Biochemist: The target is a cupin domain-containing protein from a Gammaproteobacteria bacterium: MSKTSRPHLIRAAEIKALPEQQHLHQFNRRAVRMTRGLGTAAGLERIGIHLIRLPPGHDSTQFHSHSADEEFIYILEGRAIAEIGDLECEVGPGDFIGLPVPSPAHNLRNSFAEDCHYLVGGERNPLDVVDYPRIRRSMLKRPRRWVNWDDLNEID

The starting design is an 86-residue minibinder: MTIEEIKKRLQVGQVKMIIWKAMIAEDERHLAFGPAGAADPNDKRTPEQLEADVADLKDLLQGVQDDFAYFYPKYKQMKKEEAAAQ

Predicted structure:
Amino acid sequence: MSKTSRPHLIRAAEIKALPEQQHLHQFNRRAVRMTRGLGTAAGLERIGIHLIRLPPGHDSTQFHSHSADEEFIYILEGRAIAEIGDLECEVGPGDFIGLPVPSPAHNLRNSFAEDCHYLVGGERNPLDVVDYPRIRRSMLKRPRRWVNWDDLNEID
Amino acid sequence: MTIEEIKKRLQVGQVKMIIWKAMIAEDERHLAFGPAGAADPNDKRTPEQLEADVADLKDLLQGVQDDFAYFYPKYKQMKKEEAAAQ
């Protein structure tokens, strides 16, 4: 699809009118978020950008780290608990999380009564491997497949 | 770091080494044979893009190899000490 057929400017009212799509994480039943894809709507191919509504009681994803994709999160409304490596802290409107490579595994949890709204962006690098240390799995991008760490050779 | 944390780091490193070596081999075949060597017939990367990706893959591979070389002797020593303490 040609980038020239996509708008460069998408007004706030147009964004609010986009239907939210539910995103579930296969390996974390708490990971339920509502997503509006801004990057794709504007024709971005190398950067993923989404507006997220994270409901109370849910996680943004499964605790993970990227080998190649840089990622950021910018909080717009509400609060969440950010897990970044061993750090656990409350984040709220105006807070920014930058995740260069390498960076610790991370996740957001909404332990509060109201929705948390944030902008998330990241690279779409096919060289990336995403590690999920708490469930001992990795996601490959090329080709897309899950690898269970329990299936790997022992270290010796 | 604990023995288990280092073990996990080494296991993850092995996965990355395997995967990035495979991608390097695929992309080098694509460079050498052109479109006939591409694993994905829809791969539209130019030779210049392929060369850049191979360079990036080699840097990623080197990084994880260095990490493994640093932590593996430490893991082996800790395993030896653990066994001696039984």
């Amino acid at each position: 699809m040609s980038k020239t057929s996509r708008p460069h400017l998408i007004r706030a009212a147009e964004i609010k009118a986009l239907p939210e799509q539910q995103h579930l994480h296969q390996f974390n039943r708490r990971a339920v978020r509502m997503t509006r894809g801004l990057g794709t709507a504007a024709g971005l191919e190398r950067i993923g950008i989404h507006l997220i509504r994270l409901p109370p009681g849910h996680d943004s994803t499964q605790f993970h780290s990227h080998s190649a994709d840089e990622e950021f999160i910018y909080i717009l409304e509400g609060r969440a608990i950010a897990e970044i490596g061993d750090l656990e802290c409350e984040v709220g409107p105006g807070d920014f999380i930058g995740l260069p490579v390498p960076s610790p595994a991370h996740n957001l949890r909404n332990s509060f009564a109201e929705d948390c709204h944030y902008l998330v962006g990241g690279e779409r690098n096919p060289l990336d491997v995403v590690d999920y240390p708490r469930i001992r799995r990795s996601m490959l991008k090329r080709p897309r497949r899950w690898v269970n760490w329990d299936d790997l050779n022992e270290i010796d | 770091m604990t023995i288990e944390e280092i073990k996990k780091r080494l296991q993850v490193g092995q996965v990355k080494m395997i995967i990035w070596k495979a991608m390097i081999a695929e992309d080098e075949r694509h460079l050498a044979f052109g479109p006939a060597g591409a694993a994905d017939p829809n791969d539209k990367r130019t030779p210049e893009q392929l060369e850049a990706d191979v360079a990036d893959l080699k840097d990623l591979l080197q990084g994880v190899q260095d990490d493994f070389a640093y932590f593996y002797p430490k893991y082996k020593q800790m395993k030896k000490e653990e066994a001696a303490a039984q």

Where do they meet?

Structural biologist: The target offers hydrophobic side chains on strands and loops, including Leu127, Val129, Leu140, Leu152 and Ile155, plus helical Trp149, among charged residues such as Arg142. The binder's first helix, which includes positions 7 to 27, makes most contacts. Its second, including positions 53 to 76, reaches target Leu127 and Ile155. Every structure and binding outcome here comes from computation, not experiment.

Biochemist: What does E26M+F68Q+K76I do to the starting template?

Structural biologist: It is predicted to be deleterious, and no reliable pose emerges. Methionine cannot keep binder Glu26's salt bridge to target Arg142, while binder Phe68 and Lys76 only graze the target in the template. The bridge may matter, but no mutation is isolated.

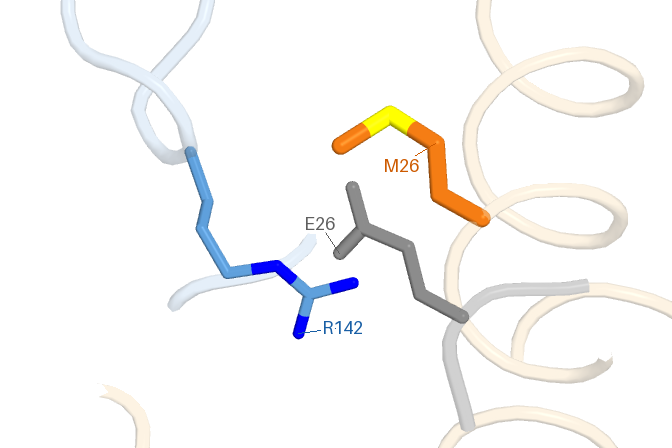
E26M beside target Arg142, with the old side chain gray, the new one orange and target residues blue. Each close-up shows one of several predicted models, with close polar atoms joined by dashes; the description keeps to bonds found in a majority of the models.

Biochemist: And K8R, early in the first helix?

Structural biologist: This mutation is predicted to be beneficial. Like lysine, arginine rests against target Trp149, but it adds a hydrogen bond to that residue's backbone and a salt bridge to target Asp150. Its broad guanidinium group probably gains enough to offset the positive charge of target Arg136 nearby. K8R joins the template.

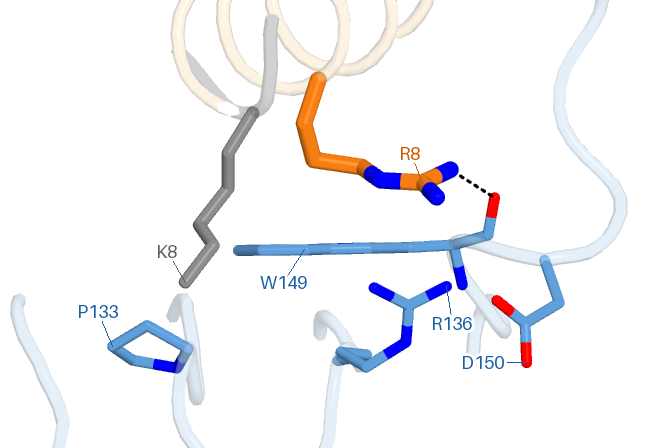
K8R with target Pro133, Arg136, Trp149 and Asp150.

Biochemist: How about K16H+M23D+L60V?

Structural biologist: The prediction is deleterious. Binder position 16 trades a hydrogen bond to target Ser67 and a salt bridge to target Asp131 for packing against target Leu140. Binder Asp23 leaves target Arg142, and binder Val60 loses target Ala68. The pose also moves, so blame is hard to assign.

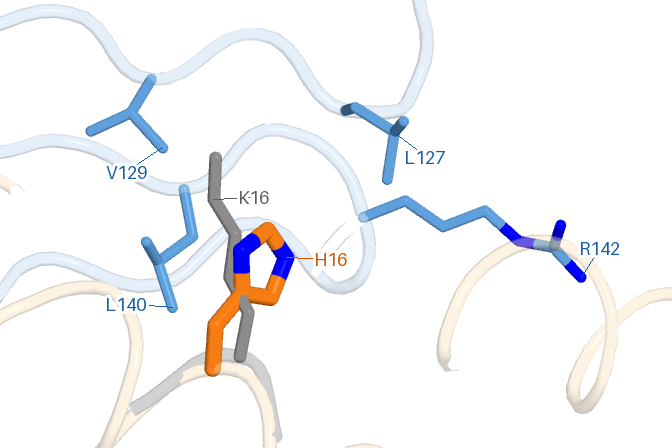
K16H with target Leu127, Val129, Leu140 and Arg142, the old binder overlaid on the new pose.

Biochemist: What about L60V alone?

Structural biologist: It is predicted to be strongly deleterious, with no dependable pose. Binder Leu60, on the second helix, nestles against target Ala68 and Leu127. Shorter valine may fill that space poorly.

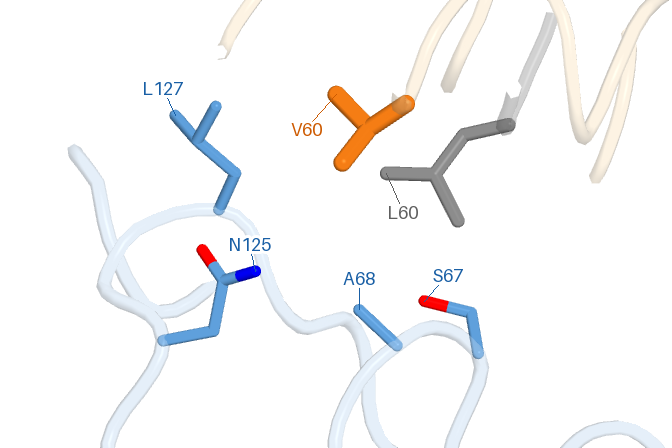
L60V with target Ser67, Ala68, Asn125 and Leu127.

Biochemist: And L57E+L60M+Y72K, all on that helix?

Structural biologist: Together they are predicted to be deleterious. Binder Leu57 and Tyr72 cover target Leu127 and Ile155 respectively, and their charged replacements give up that packing, plausibly because charge suits greasy surfaces poorly. Binder Met60 lies against target Pro126 and Arg142.

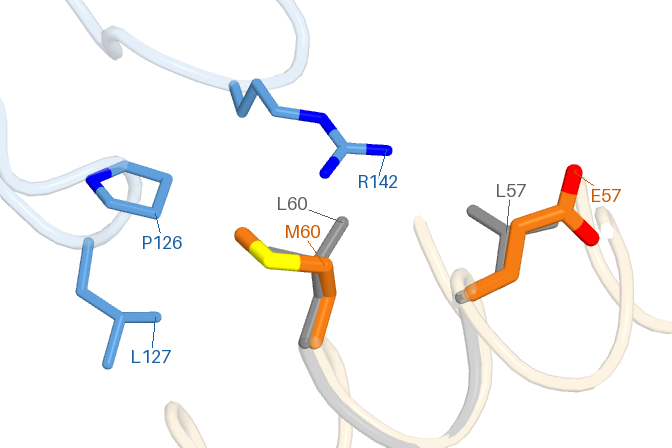
L60M and L57E with target Pro126, Leu127 and Arg142, the old binder overlaid on the new pose.

Biochemist: How does L10F+I19V+D53S fare?

Structural biologist: It is predicted to be neutral, so the template stays. Binder Phe10 and Val19 keep hydrophobic contact with target Ile155 and Leu140 respectively, and binder Ser53 remains peripheral. New backbone hydrogen bonds elsewhere may offset the loss of binder Arg8's polar contacts.

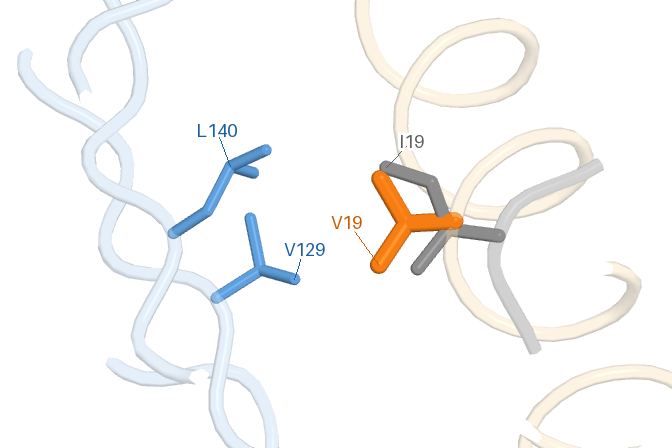
I19V with target Val129 and Leu140.

Biochemist: What of K7Y+D53N+Y75I?

Structural biologist: This candidate is predicted to be strongly deleterious. Binder Tyr7 hydrogen-bonds to target Ile155's backbone but forfeits lysine's salt bridge to target Glu154. Binder Ile75 loses tyrosine's hold on target Ile155, and binder Asn53 stays marginal. Binder Arg8's polar contacts also go, so several losses may add up.

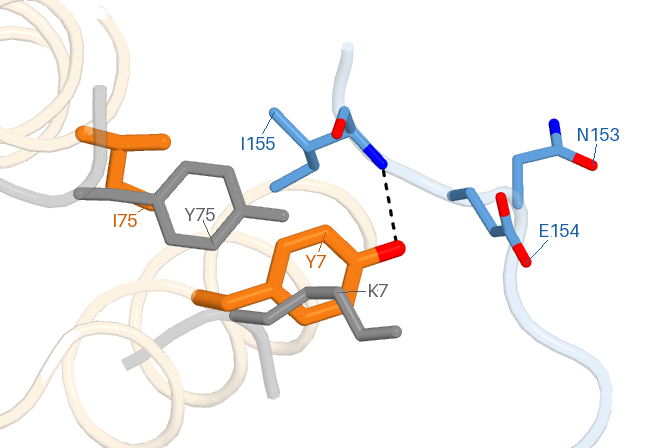
K7Y and Y75I with target Asn153, Glu154 and Ile155.

Biochemist: And Q14N+I19L+M23F?

Structural biologist: The predicted effect is neutral, and nothing carries forward. Binder Asn14 falls short of target Ile155 and binder Leu19 only brushes target Leu140, while binder Phe23 preserves packing against target Arg142. Some looseness at 14 and 19 seems tolerable.

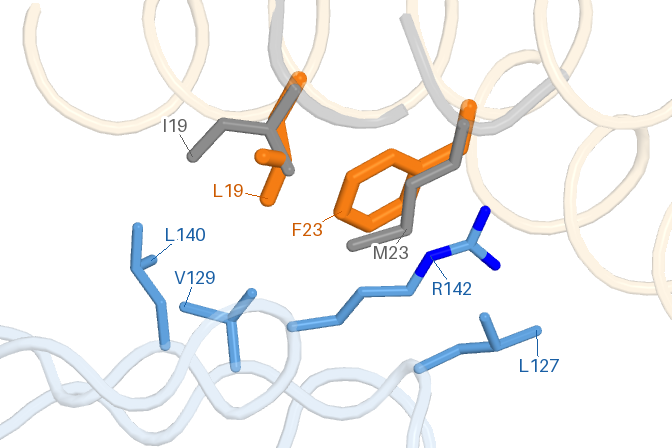
M23F and I19L with target Leu127, Val129, Leu140 and Arg142.

Biochemist: What happens with R8K+L57M+L60M?

Structural biologist: That is predicted to be deleterious. The binder shifts, and its restored Lys8 finds no stable partner. Both methionines touch target Leu127, though position 60 loses target Ala68. Undoing K8R probably contributes.

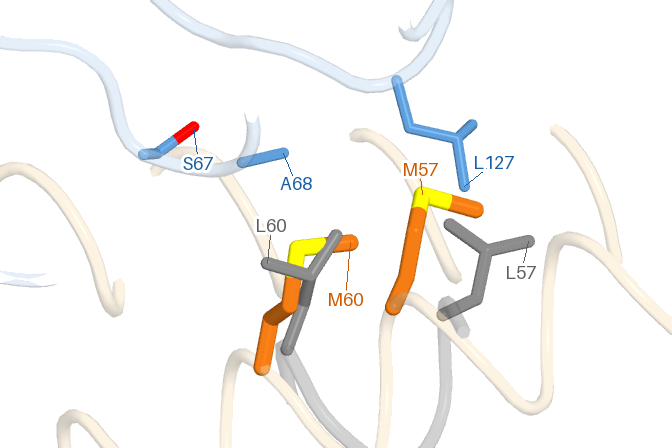
L60M and L57M with target Ser67, Ala68 and Leu127.

Biochemist: And R8E+L10Y+K16R?

Structural biologist: These too are predicted to be deleterious. In an altered pose, binder Arg16 keeps the bridge to target Asp131 and hydrogen-bonds to target Ser65 and the His66 backbone. But binder Tyr10 leaves target Ile155, and binder Glu8 abandons target Trp149 and Asp150, whose negative charge may repel it.

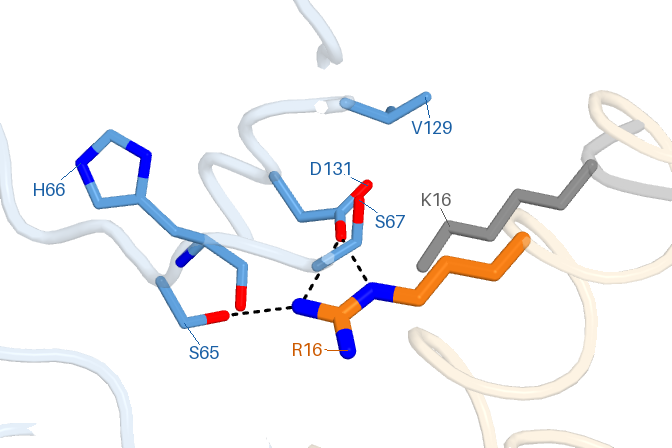
K16R with target Ser65, His66, Ser67, Val129 and Asp131.

Biochemist: What does L60H do?

Structural biologist: Histidine here is predicted to be strongly deleterious, and the binder cannot be placed reliably. A polar ring is presumably a poor substitute for leucine against target Ala68 and Leu127.

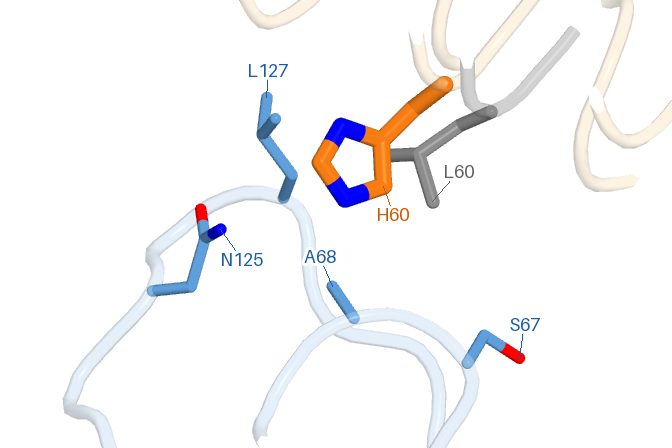
L60H with target Ser67, Ala68, Asn125 and Leu127.

Biochemist: And M23D by itself?

Structural biologist: It is predicted to be deleterious, even though binder Asp23 stays against target Arg142 and adds a salt bridge to it. The contacts don't explain this result.

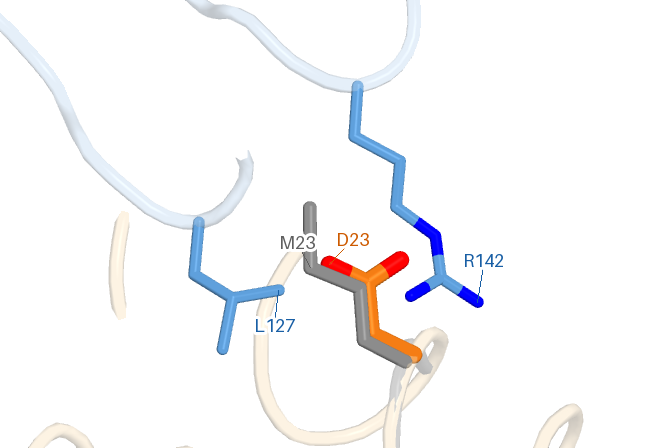
M23D with target Leu127 and Arg142.

Biochemist: How about L57Y?

Structural biologist: The prediction is strongly deleterious. Binder Tyr57 still meets target Leu127, but far away binder Arg8 loses its polar contacts and binder Gln11 leaves target Leu152. The bulkier ring may disturb how the helices sit.

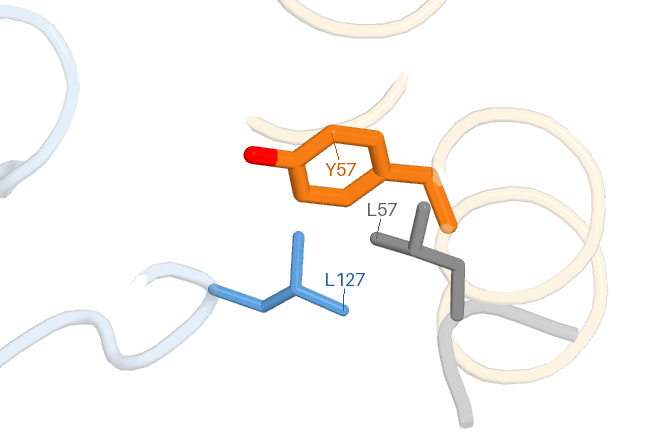
L57Y with target Leu127.

Biochemist: What about I19L+D27H+Y75H?

Structural biologist: The combination is predicted to be strongly deleterious, without a trustworthy pose. It removes the acid that pairs with target Arg142 and a tyrosine covering target Ile155. Since I19L also occurs in a neutral candidate, those two changes are likelier causes.

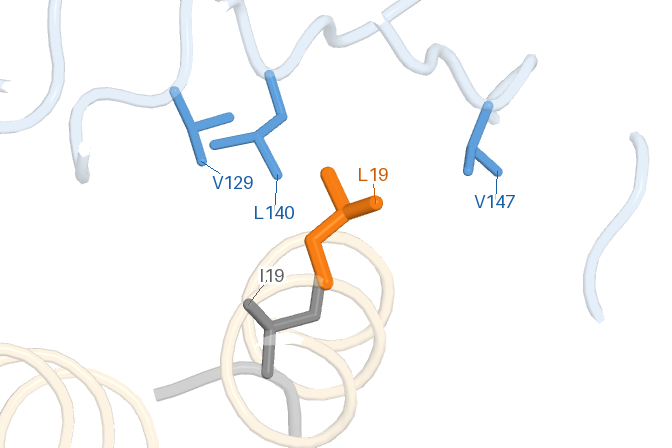
I19L with target Val129, Leu140 and Val147.

Biochemist: And L10F+D27F+Y72K?

Structural biologist: This one is predicted to be deleterious. Binder Phe27 replaces a salt bridge with packing against target Leu127 and Arg142. The pose changes, and binder positions 10 and 72 both release target Ile155, which may outweigh the new packing.

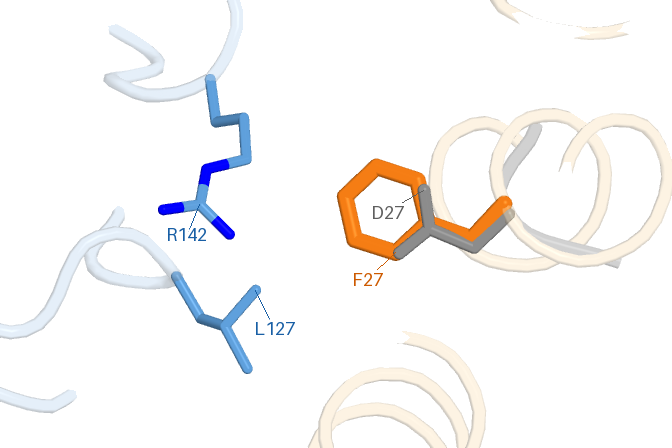
D27F with target Leu127 and Arg142, the old binder overlaid on the new pose.

Biochemist: What comes of M23E+D53V+K76R?

Structural biologist: A strongly deleterious effect is predicted. Binder Glu23 leaves target Arg142 and only skims Pro143 beside it, binder Val53 has no lasting contact, and binder Arg76 loses lysine's hydrogen bond to target Asp156's backbone. Like M23D, this suggests acids suit position 23 poorly, though the effect isn't isolated here.

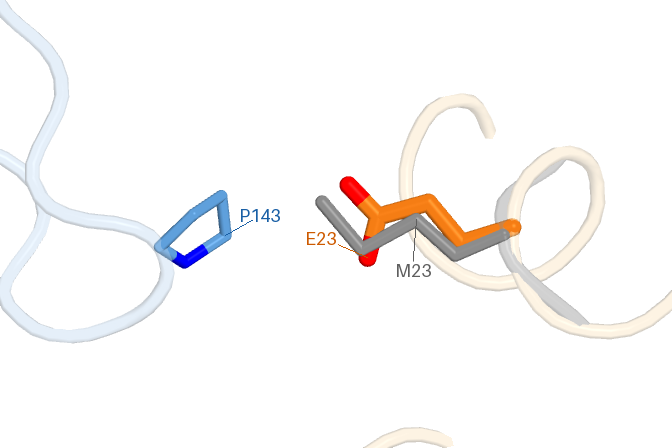
M23E with target Pro143, the old binder overlaid on the new pose.

Biochemist: And K16H+I18A+W20L?

Structural biologist: They are predicted to be strongly beneficial, and all three join the template. The binder repositions, its His16 lying against target Leu140 and hydrogen-bonding to target Arg142's backbone. Binder Leu20 gives up tryptophan's contacts with target Ser67, Leu127 and Val129, and position 18 has no firm contact before or after. Binder Arg8 loses its polar contacts, while binder Arg9 gains target Ser67's backbone. Removing the bulky tryptophan may let histidine settle, but K16H also appears in a deleterious candidate, so no single mutation earns the credit.

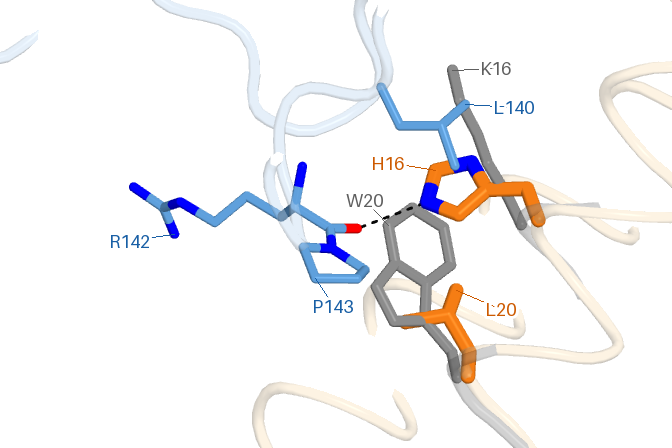
K16H and W20L with target Leu140, Arg142 and Pro143, the old binder overlaid on the new pose.

Biochemist: What does L60I do on this template?

Structural biologist: It is predicted to be neutral, so leucine stays. Both side chains lie against target Pro126, Leu127 and Arg142, and binder Asp56 gains a salt bridge to that arginine. Equal hydrophobic bulk appears sufficient in this pose.

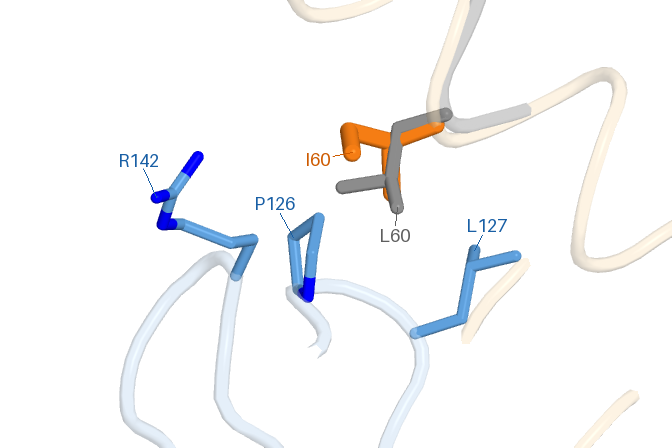
L60I with target Pro126, Leu127 and Arg142.

Biochemist: Which design is best overall?

Structural biologist: K8R+K16H+I18A+W20L, predicted to be far better than the start, with a confidently modelled interface: MTIEEIKRRLQVGQVHMAILKAMIAEDERHLAFGPAGAADPNDKRTPEQLEADVADLKDLLQGVQDDFAYFYPKYKQMKKEEAAAQ

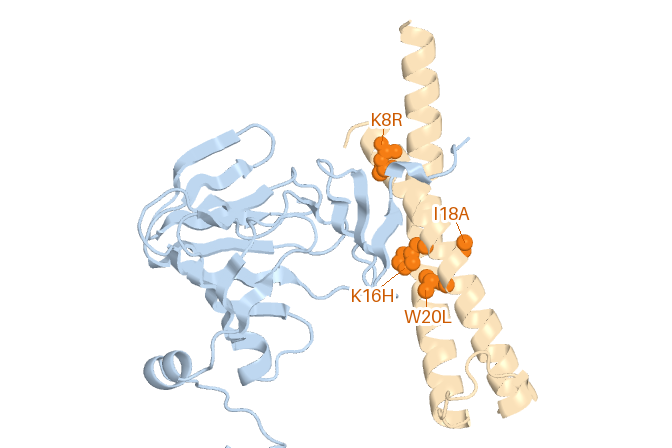
The final complex, target pale blue and binder pale orange, with K8R+K16H+I18A+W20L as orange spheres.

Biochemist: So what does this target want from a binder?

Structural biologist: The predictions favor a first helix that covers hydrophobic patches and hydrogen-bonds to exposed backbone. That means binder Arg8 on target Trp149, binder Gln11 and Val12 on target Leu152, and binder His16 on target Leu140, accompanied by smaller residues at 18 and 20. Nonpolar side chains at binder 19 and 23 meet target Pro143. On the second helix, they favor leucine at 57, leucine or isoleucine at 60 against target Leu127, and tyrosines at 72 and 75 near target Ile155 and Asp156, although evidence for the tyrosines comes only from combined mutations.

In the earlier pose, they disfavor valine or histidine at binder 60, tyrosine at 57 and acids at 23. An added salt bridge does not guarantee better predicted binding, and the fit of both helices together seems to matter more.